# Interface edits in a nanobody designed against a Bacillales DUF3243 domain-containing protein

Target sequence: MKGSVNKMDNIQGKVQEEMNNVNPEKKEEILSSFSTFKSYLGDKVAKGESLGLSEEQLAKTAEVVANYLATNEEPRNREENLLKELWKSGNQEQQHGLAHMLVNMVKQ

Starting nanobody (VHH) sequence: QLQLVESGGGLVQAGGSMRLSCAASGSSDADFDGWHRQAPGKQRELVAAIIPGVKFYDDSVKGRFTISRDNTKNTVYLQMNSLKVEDTAVYYCARETEPPPTKLYWGQGTQVTVSS

The site on the DUF3243 protein was mostly helical. It comprised a charged patch (Asp43, Lys44, Lys47), a largely nonpolar helix end and loop (Leu51, Gly52, Leu53), and a surface around Val15, Thr61 and Val64. In the starting design, CDR1 and CDR3 met the charged patch, the framework met the loop, and CDR2 lay against Thr61 and Val64.

All structures and effects were computed by structure prediction rather than measured. Each design was made from and compared with the reference, the best design up to that point. Numbering is sequential along each chain and follows no antibody scheme. Residues belong to the binder unless assigned to the target.

## Design 1: proline 52 to histidine, lysine 55 to tryptophan, glutamate 96 to glutamine

Per the model, binding fell far below that of the starting design. Pro52 had rested against target Glu18, Lys55 had sat near the like-charged target Lys14, and Glu96 had hydrogen-bonded to target Ser50. The variant could not be placed reliably, leaving the cause unresolved.

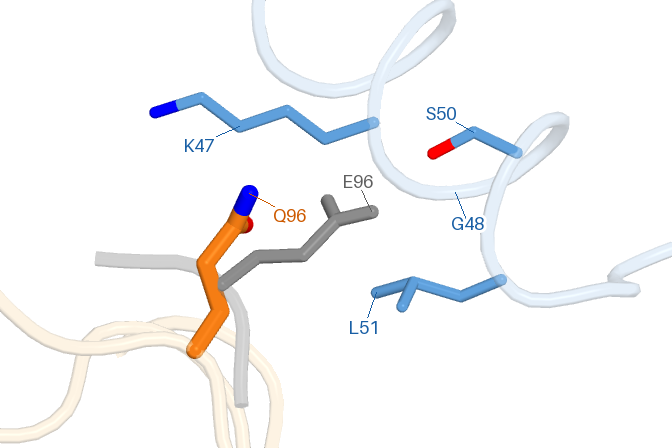
Glutamate 96 to glutamine, with the old side chain in gray, the new one in orange, and target residues including Lys47 and Ser50 in blue. Each close-up shows one of several predicted models, with close polar atoms joined by dashes; only those that persist from model to model count as bonds in the text.

## Design 2: isoleucine 51 to asparagine, proline 52 to histidine, lysine 55 to tryptophan

The predicted effect on binding was a reduction. Ile51 had lain against target Thr61, but the new contacts were uncertain. The two edits shared with design 1 may have contributed, although neither was tested alone.

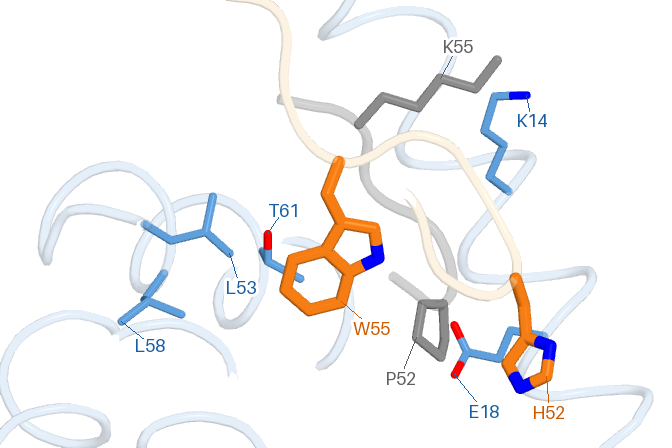
Lysine 55 to tryptophan and proline 52 to histidine, with target Lys14 and Glu18.

## Design 3: phenylalanine 32 to tryptophan, valine 54 to isoleucine, phenylalanine 56 to arginine

This variant was predicted to perform far worse than the reference. No dependable pose emerged. Tryptophan may have crowded target Lys44, Lys47, Gly48 and Leu51, where Phe32 had fitted, and charged arginine may have been a poor substitute for the ring against target Leu53.

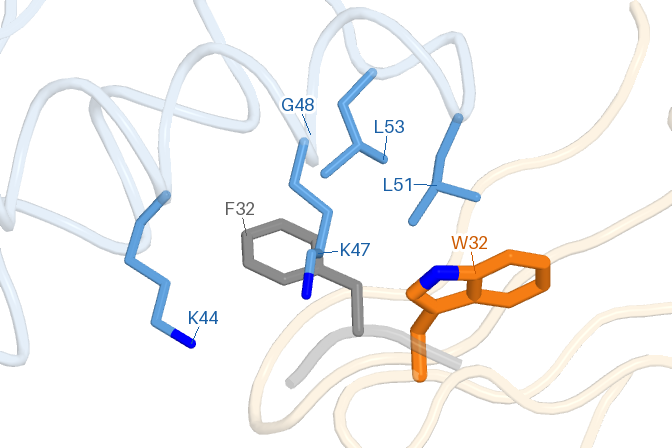
Phenylalanine 32 to tryptophan, with target Lys44, Lys47 and Leu51.

## Design 4: phenylalanine 32 to leucine, glycine 34 to isoleucine, glutamate 96 to tryptophan

Modelled binding dropped sharply. Gly34 had only grazed target Leu51, and Glu96 had contacted target Lys47 and Ser50. Added bulk at either position could have obstructed binding, but the pose was too uncertain to tell.

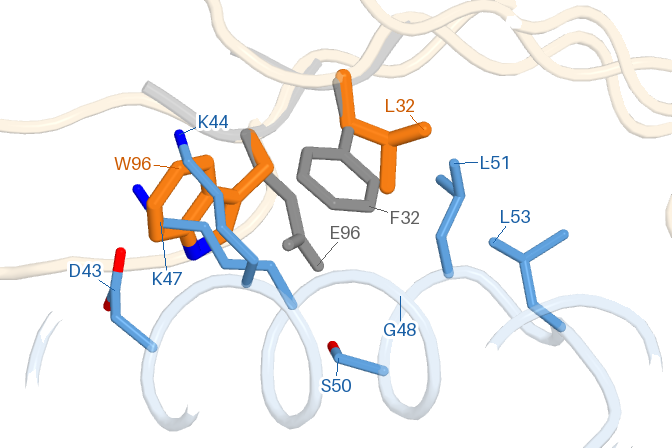
Glutamate 96 to tryptophan and phenylalanine 32 to leucine, overlaid on the reference pose with target Lys47, Ser50 and Leu51.

## Design 5: glutamate 96 to proline, glutamate 98 to aspartate, threonine 102 to tyrosine

The computed effect was an improvement, and this design became the reference. Pro96 stayed against target Lys47 but gave up the hydrogen bond to target Ser50, while the salt bridge from position 98 moved from target Lys44 to Lys47. Tyr102 retained a hydrogen bond to target Asp43, added packing against target Asp43 and Ala46, and bonded through its backbone to target Ser50. Leu104 also gained contact with target Ser50 and Leu51. Proline may have stiffened CDR3 in a useful shape, but no edit was isolated.

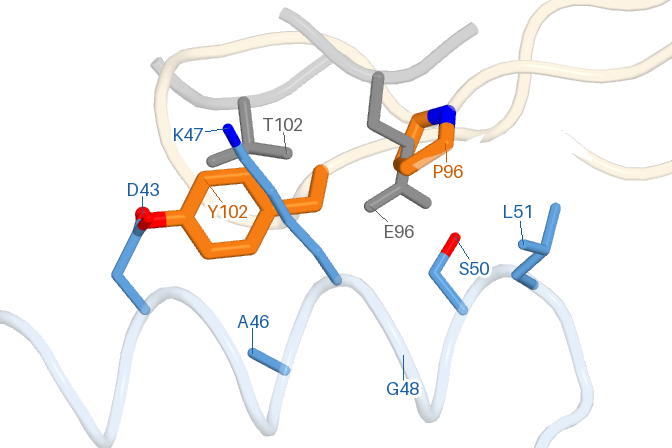
Threonine 102 to tyrosine and glutamate 96 to proline, with target Asp43, Lys47 and Ser50.

## Design 6: isoleucine 51 to leucine, proline 52 to leucine, tyrosine 102 to serine

The variant was predicted to perform on par with the reference, which was retained. Binder Leu51 added contact with target Leu53, whereas Ser102 kept only the contact with target Lys47, and Asp31 lost its salt bridge to that lysine. Gains and losses may have cancelled.

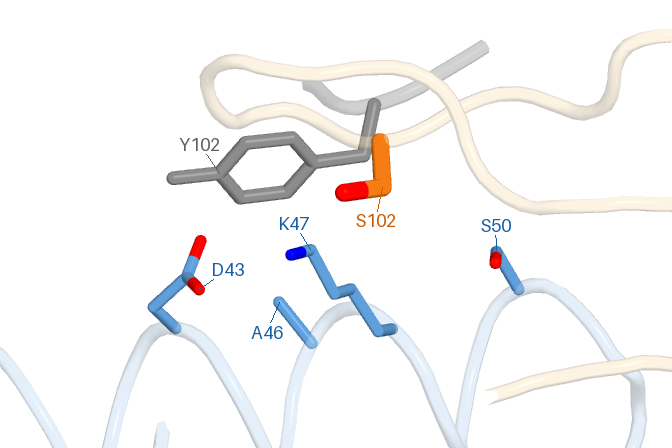
Tyrosine 102 to serine, with target Asp43, Ala46, Lys47 and Ser50.

## Design 7: aspartate 33 to valine, valine 54 to alanine, tyrosine 102 to serine

Modelled binding moved neither clearly up nor down, and the edits were not kept. Position 33 remained peripheral, and Ala54 still reached target Val64. Ser102 again lacked the hydrogen bonds of tyrosine, a loss perhaps offset by new packing from Pro96 and Pro100.

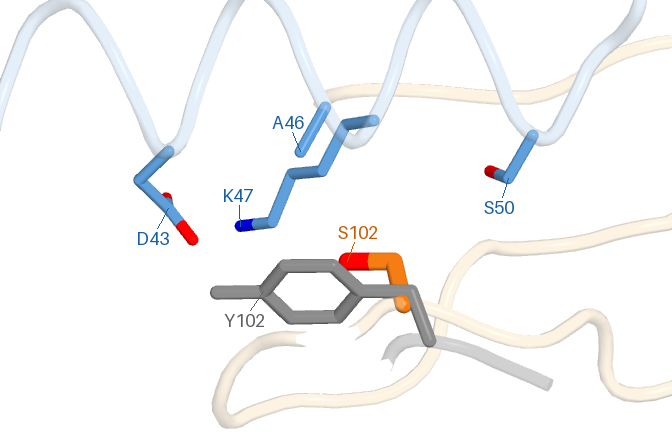
Tyrosine 102 to serine, beside target Asp43, Lys47 and Ser50.

## Design 8: phenylalanine 32 to glycine, proline 52 to leucine, valine 54 to leucine

These edits improved predicted binding and were carried forward. Gly32 gave up the ring's packing against target Lys44, Lys47 and Gly48, and position 52 switched from target Glu18 to Lys44. Leu54 reached target Val15 and Thr61 as well as Val64. Broader nonpolar contact from CDR2 plausibly outweighed the missing ring.

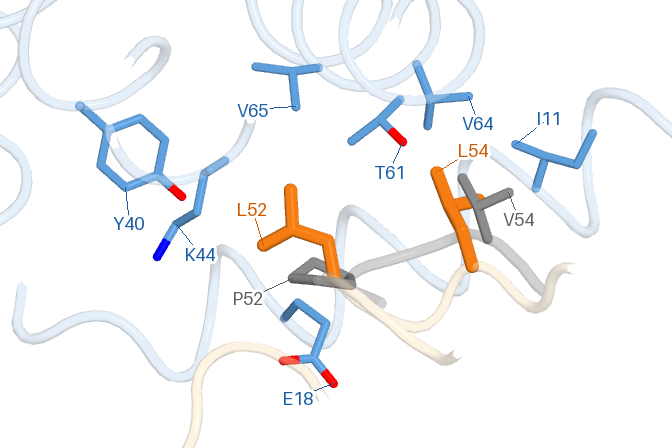
Proline 52 to leucine and valine 54 to leucine, with target Lys44, Thr61 and Val64.

## Design 9: glycine 32 to alanine, isoleucine 51 to leucine, tyrosine 102 to serine

In the prediction, this variant outperformed the reference and replaced it. Ala32 met target Lys47, binder Leu51 exchanged target Lys44 for Leu53 and Thr61, and Ala49 also reached target Leu53. Ser102 lost target Asp43 but lay against target Ala46 and Lys47 and hydrogen-bonded to target Ser50. Because serine had appeared in two neutral designs, the gain probably depended on the accompanying residues.

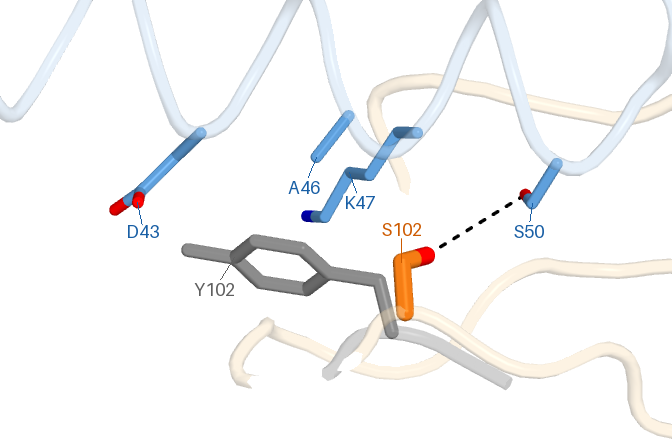
Tyrosine 102 to serine, with target Ala46, Lys47 and Ser50.

## Design 10: aspartate 31 to asparagine, leucine 52 to phenylalanine, aspartate 98 to leucine

Per the model, binding declined. Removing both carboxylates eliminated their salt bridges to target Lys44 and Lys47, leaving a hydrogen bond from Asn31 to target Lys44. Phe52 packed widely, including against target Val15, Met19 and Tyr40, but apparently did not compensate.

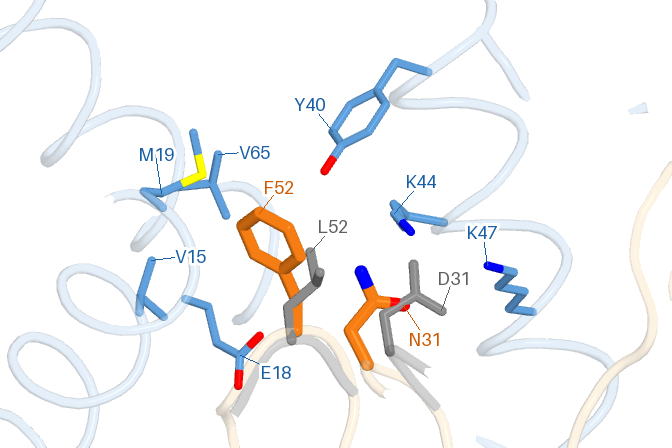
Leucine 52 to phenylalanine and aspartate 31 to asparagine, with target Met19, Tyr40, Lys44 and Lys47.

## Design 11: aspartate 33 to phenylalanine, leucine 51 to serine, leucine 52 to lysine

The predicted effect was a large reduction. Without a trustworthy pose, the explanation remained tentative: serine removed nonpolar surface facing target Leu53 and Thr61, and lysine may have been repelled by target Lys44.

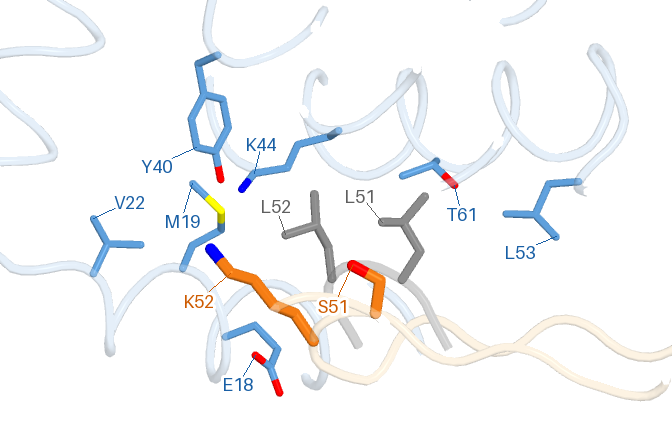
Leucine 52 to lysine and leucine 51 to serine, overlaid on the reference pose with target Lys44, Leu53 and Thr61.

## Design 12: glycine 34 to leucine, leucine 52 to phenylalanine, proline 99 to isoleucine

The variant fared far worse than the reference in the model. Its placement was unresolved. Pro99 had rested against target Asp43 and Ala46, and Gly34 near target Leu51. Since Phe52 had been accommodated in design 10, the other two edits were likelier causes.

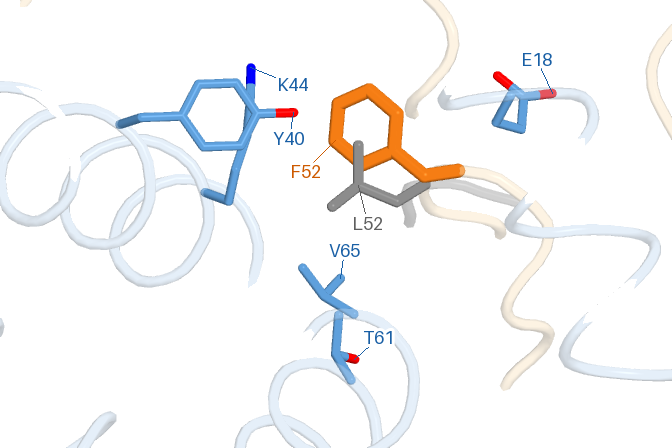
Leucine 52 to phenylalanine, overlaid on the reference pose with target Tyr40, Lys44 and Val65.

## Design 13: glycine 34 to tryptophan, glycine 53 to aspartate, proline 99 to tyrosine

Computed binding fell steeply. The new contacts could not be established. A side chain at position 34 may again have lacked room, and Asp53 may have brought unfavorable charge near target Glu18.

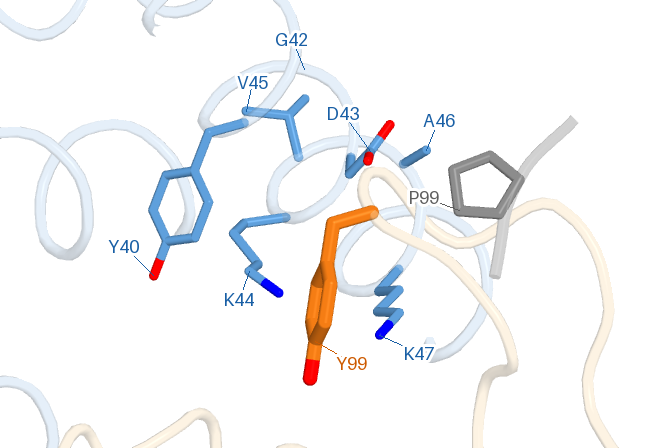
Proline 99 to tyrosine, overlaid on the reference pose with target Asp43 and Ala46.

## Design 14: leucine 51 to tyrosine, proline 96 to arginine, proline 99 to aspartate

The edits reduced predicted binding. Tyr51 hydrogen-bonded to the backbone of target Lys44 but left target Thr61, while Arg96 bonded to target Ser50 but left target Leu51. Asp99 made no consistent contact. Lost nonpolar packing, or repulsion between Arg96 and target Lys47, may have outweighed the new bonds.

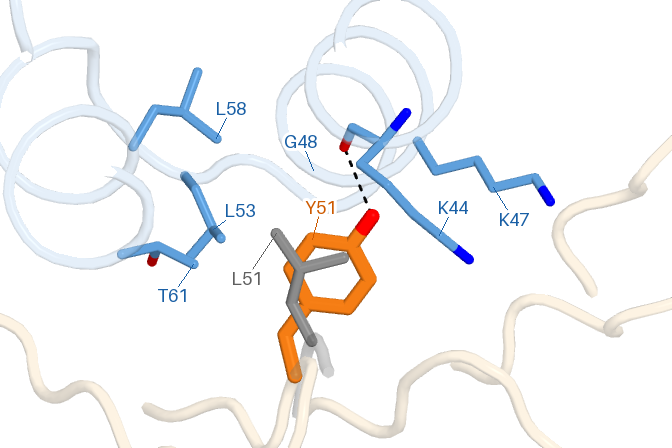
Leucine 51 to tyrosine, with target Lys44, Lys47, Gly48 and Leu53.

## Design 15: aspartate 33 to tryptophan, leucine 54 to isoleucine, proline 99 to phenylalanine

Predicted performance roughly matched the reference, which stayed in place. Trp33 remained peripheral, and Ile54 preserved the contacts of leucine except that with target Ile11. Phe99 disengaged, perhaps balanced by new Pro101 packing and a salt bridge from Arg69 to target Glu18.

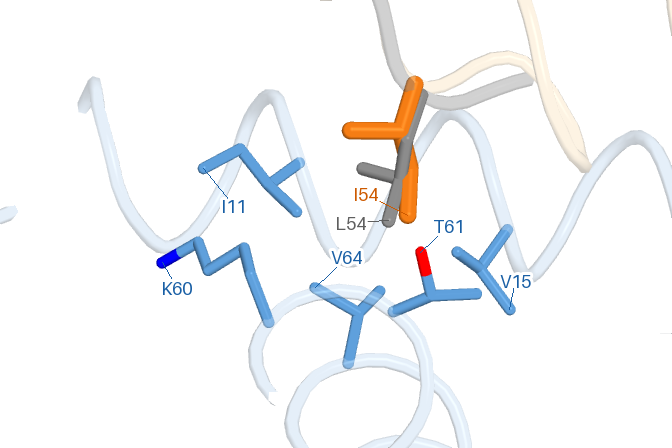
Leucine 54 to isoleucine, with target Ile11, Val15, Thr61 and Val64.

## Design 16: alanine 49 to proline, leucine 51 to isoleucine, phenylalanine 56 to tyrosine

Modelled binding was essentially unchanged, and the edits were not adopted. Pro49 stayed against target Leu53. Tyr56 added hydrogen bonds to target Gln57 and Thr61, but the looser fit of Ile51 may have cancelled any benefit.

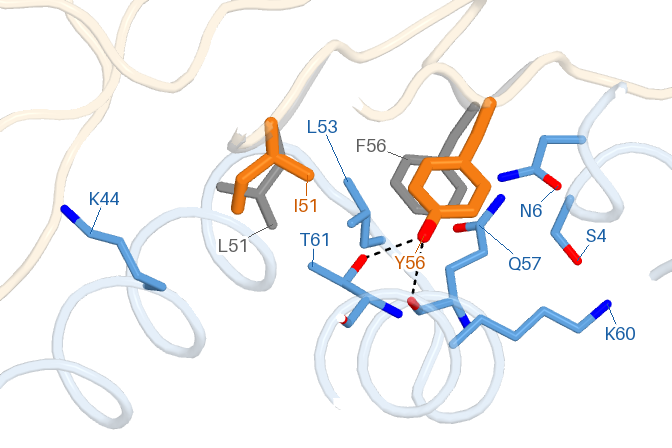
Phenylalanine 56 to tyrosine and leucine 51 to isoleucine, with target Leu53, Gln57 and Thr61.

## Final design and preferences of the target

Design 9 was best overall, with predicted binding far better than at the start and a moderately confident interface. It carried Ala32, Leu51, Leu52, Leu54, Pro96, Asp98 and Ser102.

Final sequence: QLQLVESGGGLVQAGGSMRLSCAASGSSDADADGWHRQAPGKQRELVAAILLGLKFYDDSVKGRFTISRDNTKNTVYLQMNSLKVEDTAVYYCARPTDPPPSKLYWGQGTQVTVSS

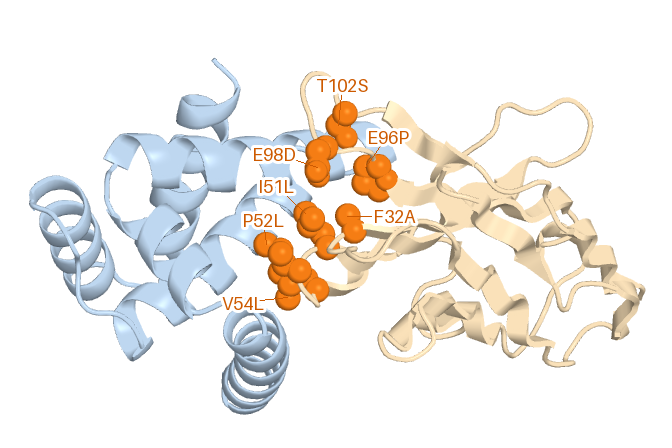
The whole final complex, with the target in pale blue, the binder in pale orange, and side chains differing from the start as orange spheres.

Because edits were made in groups, preferences at single positions were inferred. The predictions favored acidic side chains at binder positions 31 and 98, facing target Lys44 and Lys47. They also favored leucines at 51, 52 and 54, which together covered target Leu53, Lys44 and the surface around Val15, Thr61 and Val64. An aromatic residue at 56 lay against target Leu53, while His36, Leu46, Pro96 and Leu104 surrounded target Leu51. Small residues sufficed at 32 and 102, and position 33 tolerated varied side chains.

The predictions disfavored designs that removed the acids at both 31 and 98, placed polar side chains at 51, or introduced positive charge at 52 or 96, beside the target's lysines. Every design that enlarged Gly34 was predicted to bind far worse, making glycine the prudent choice there.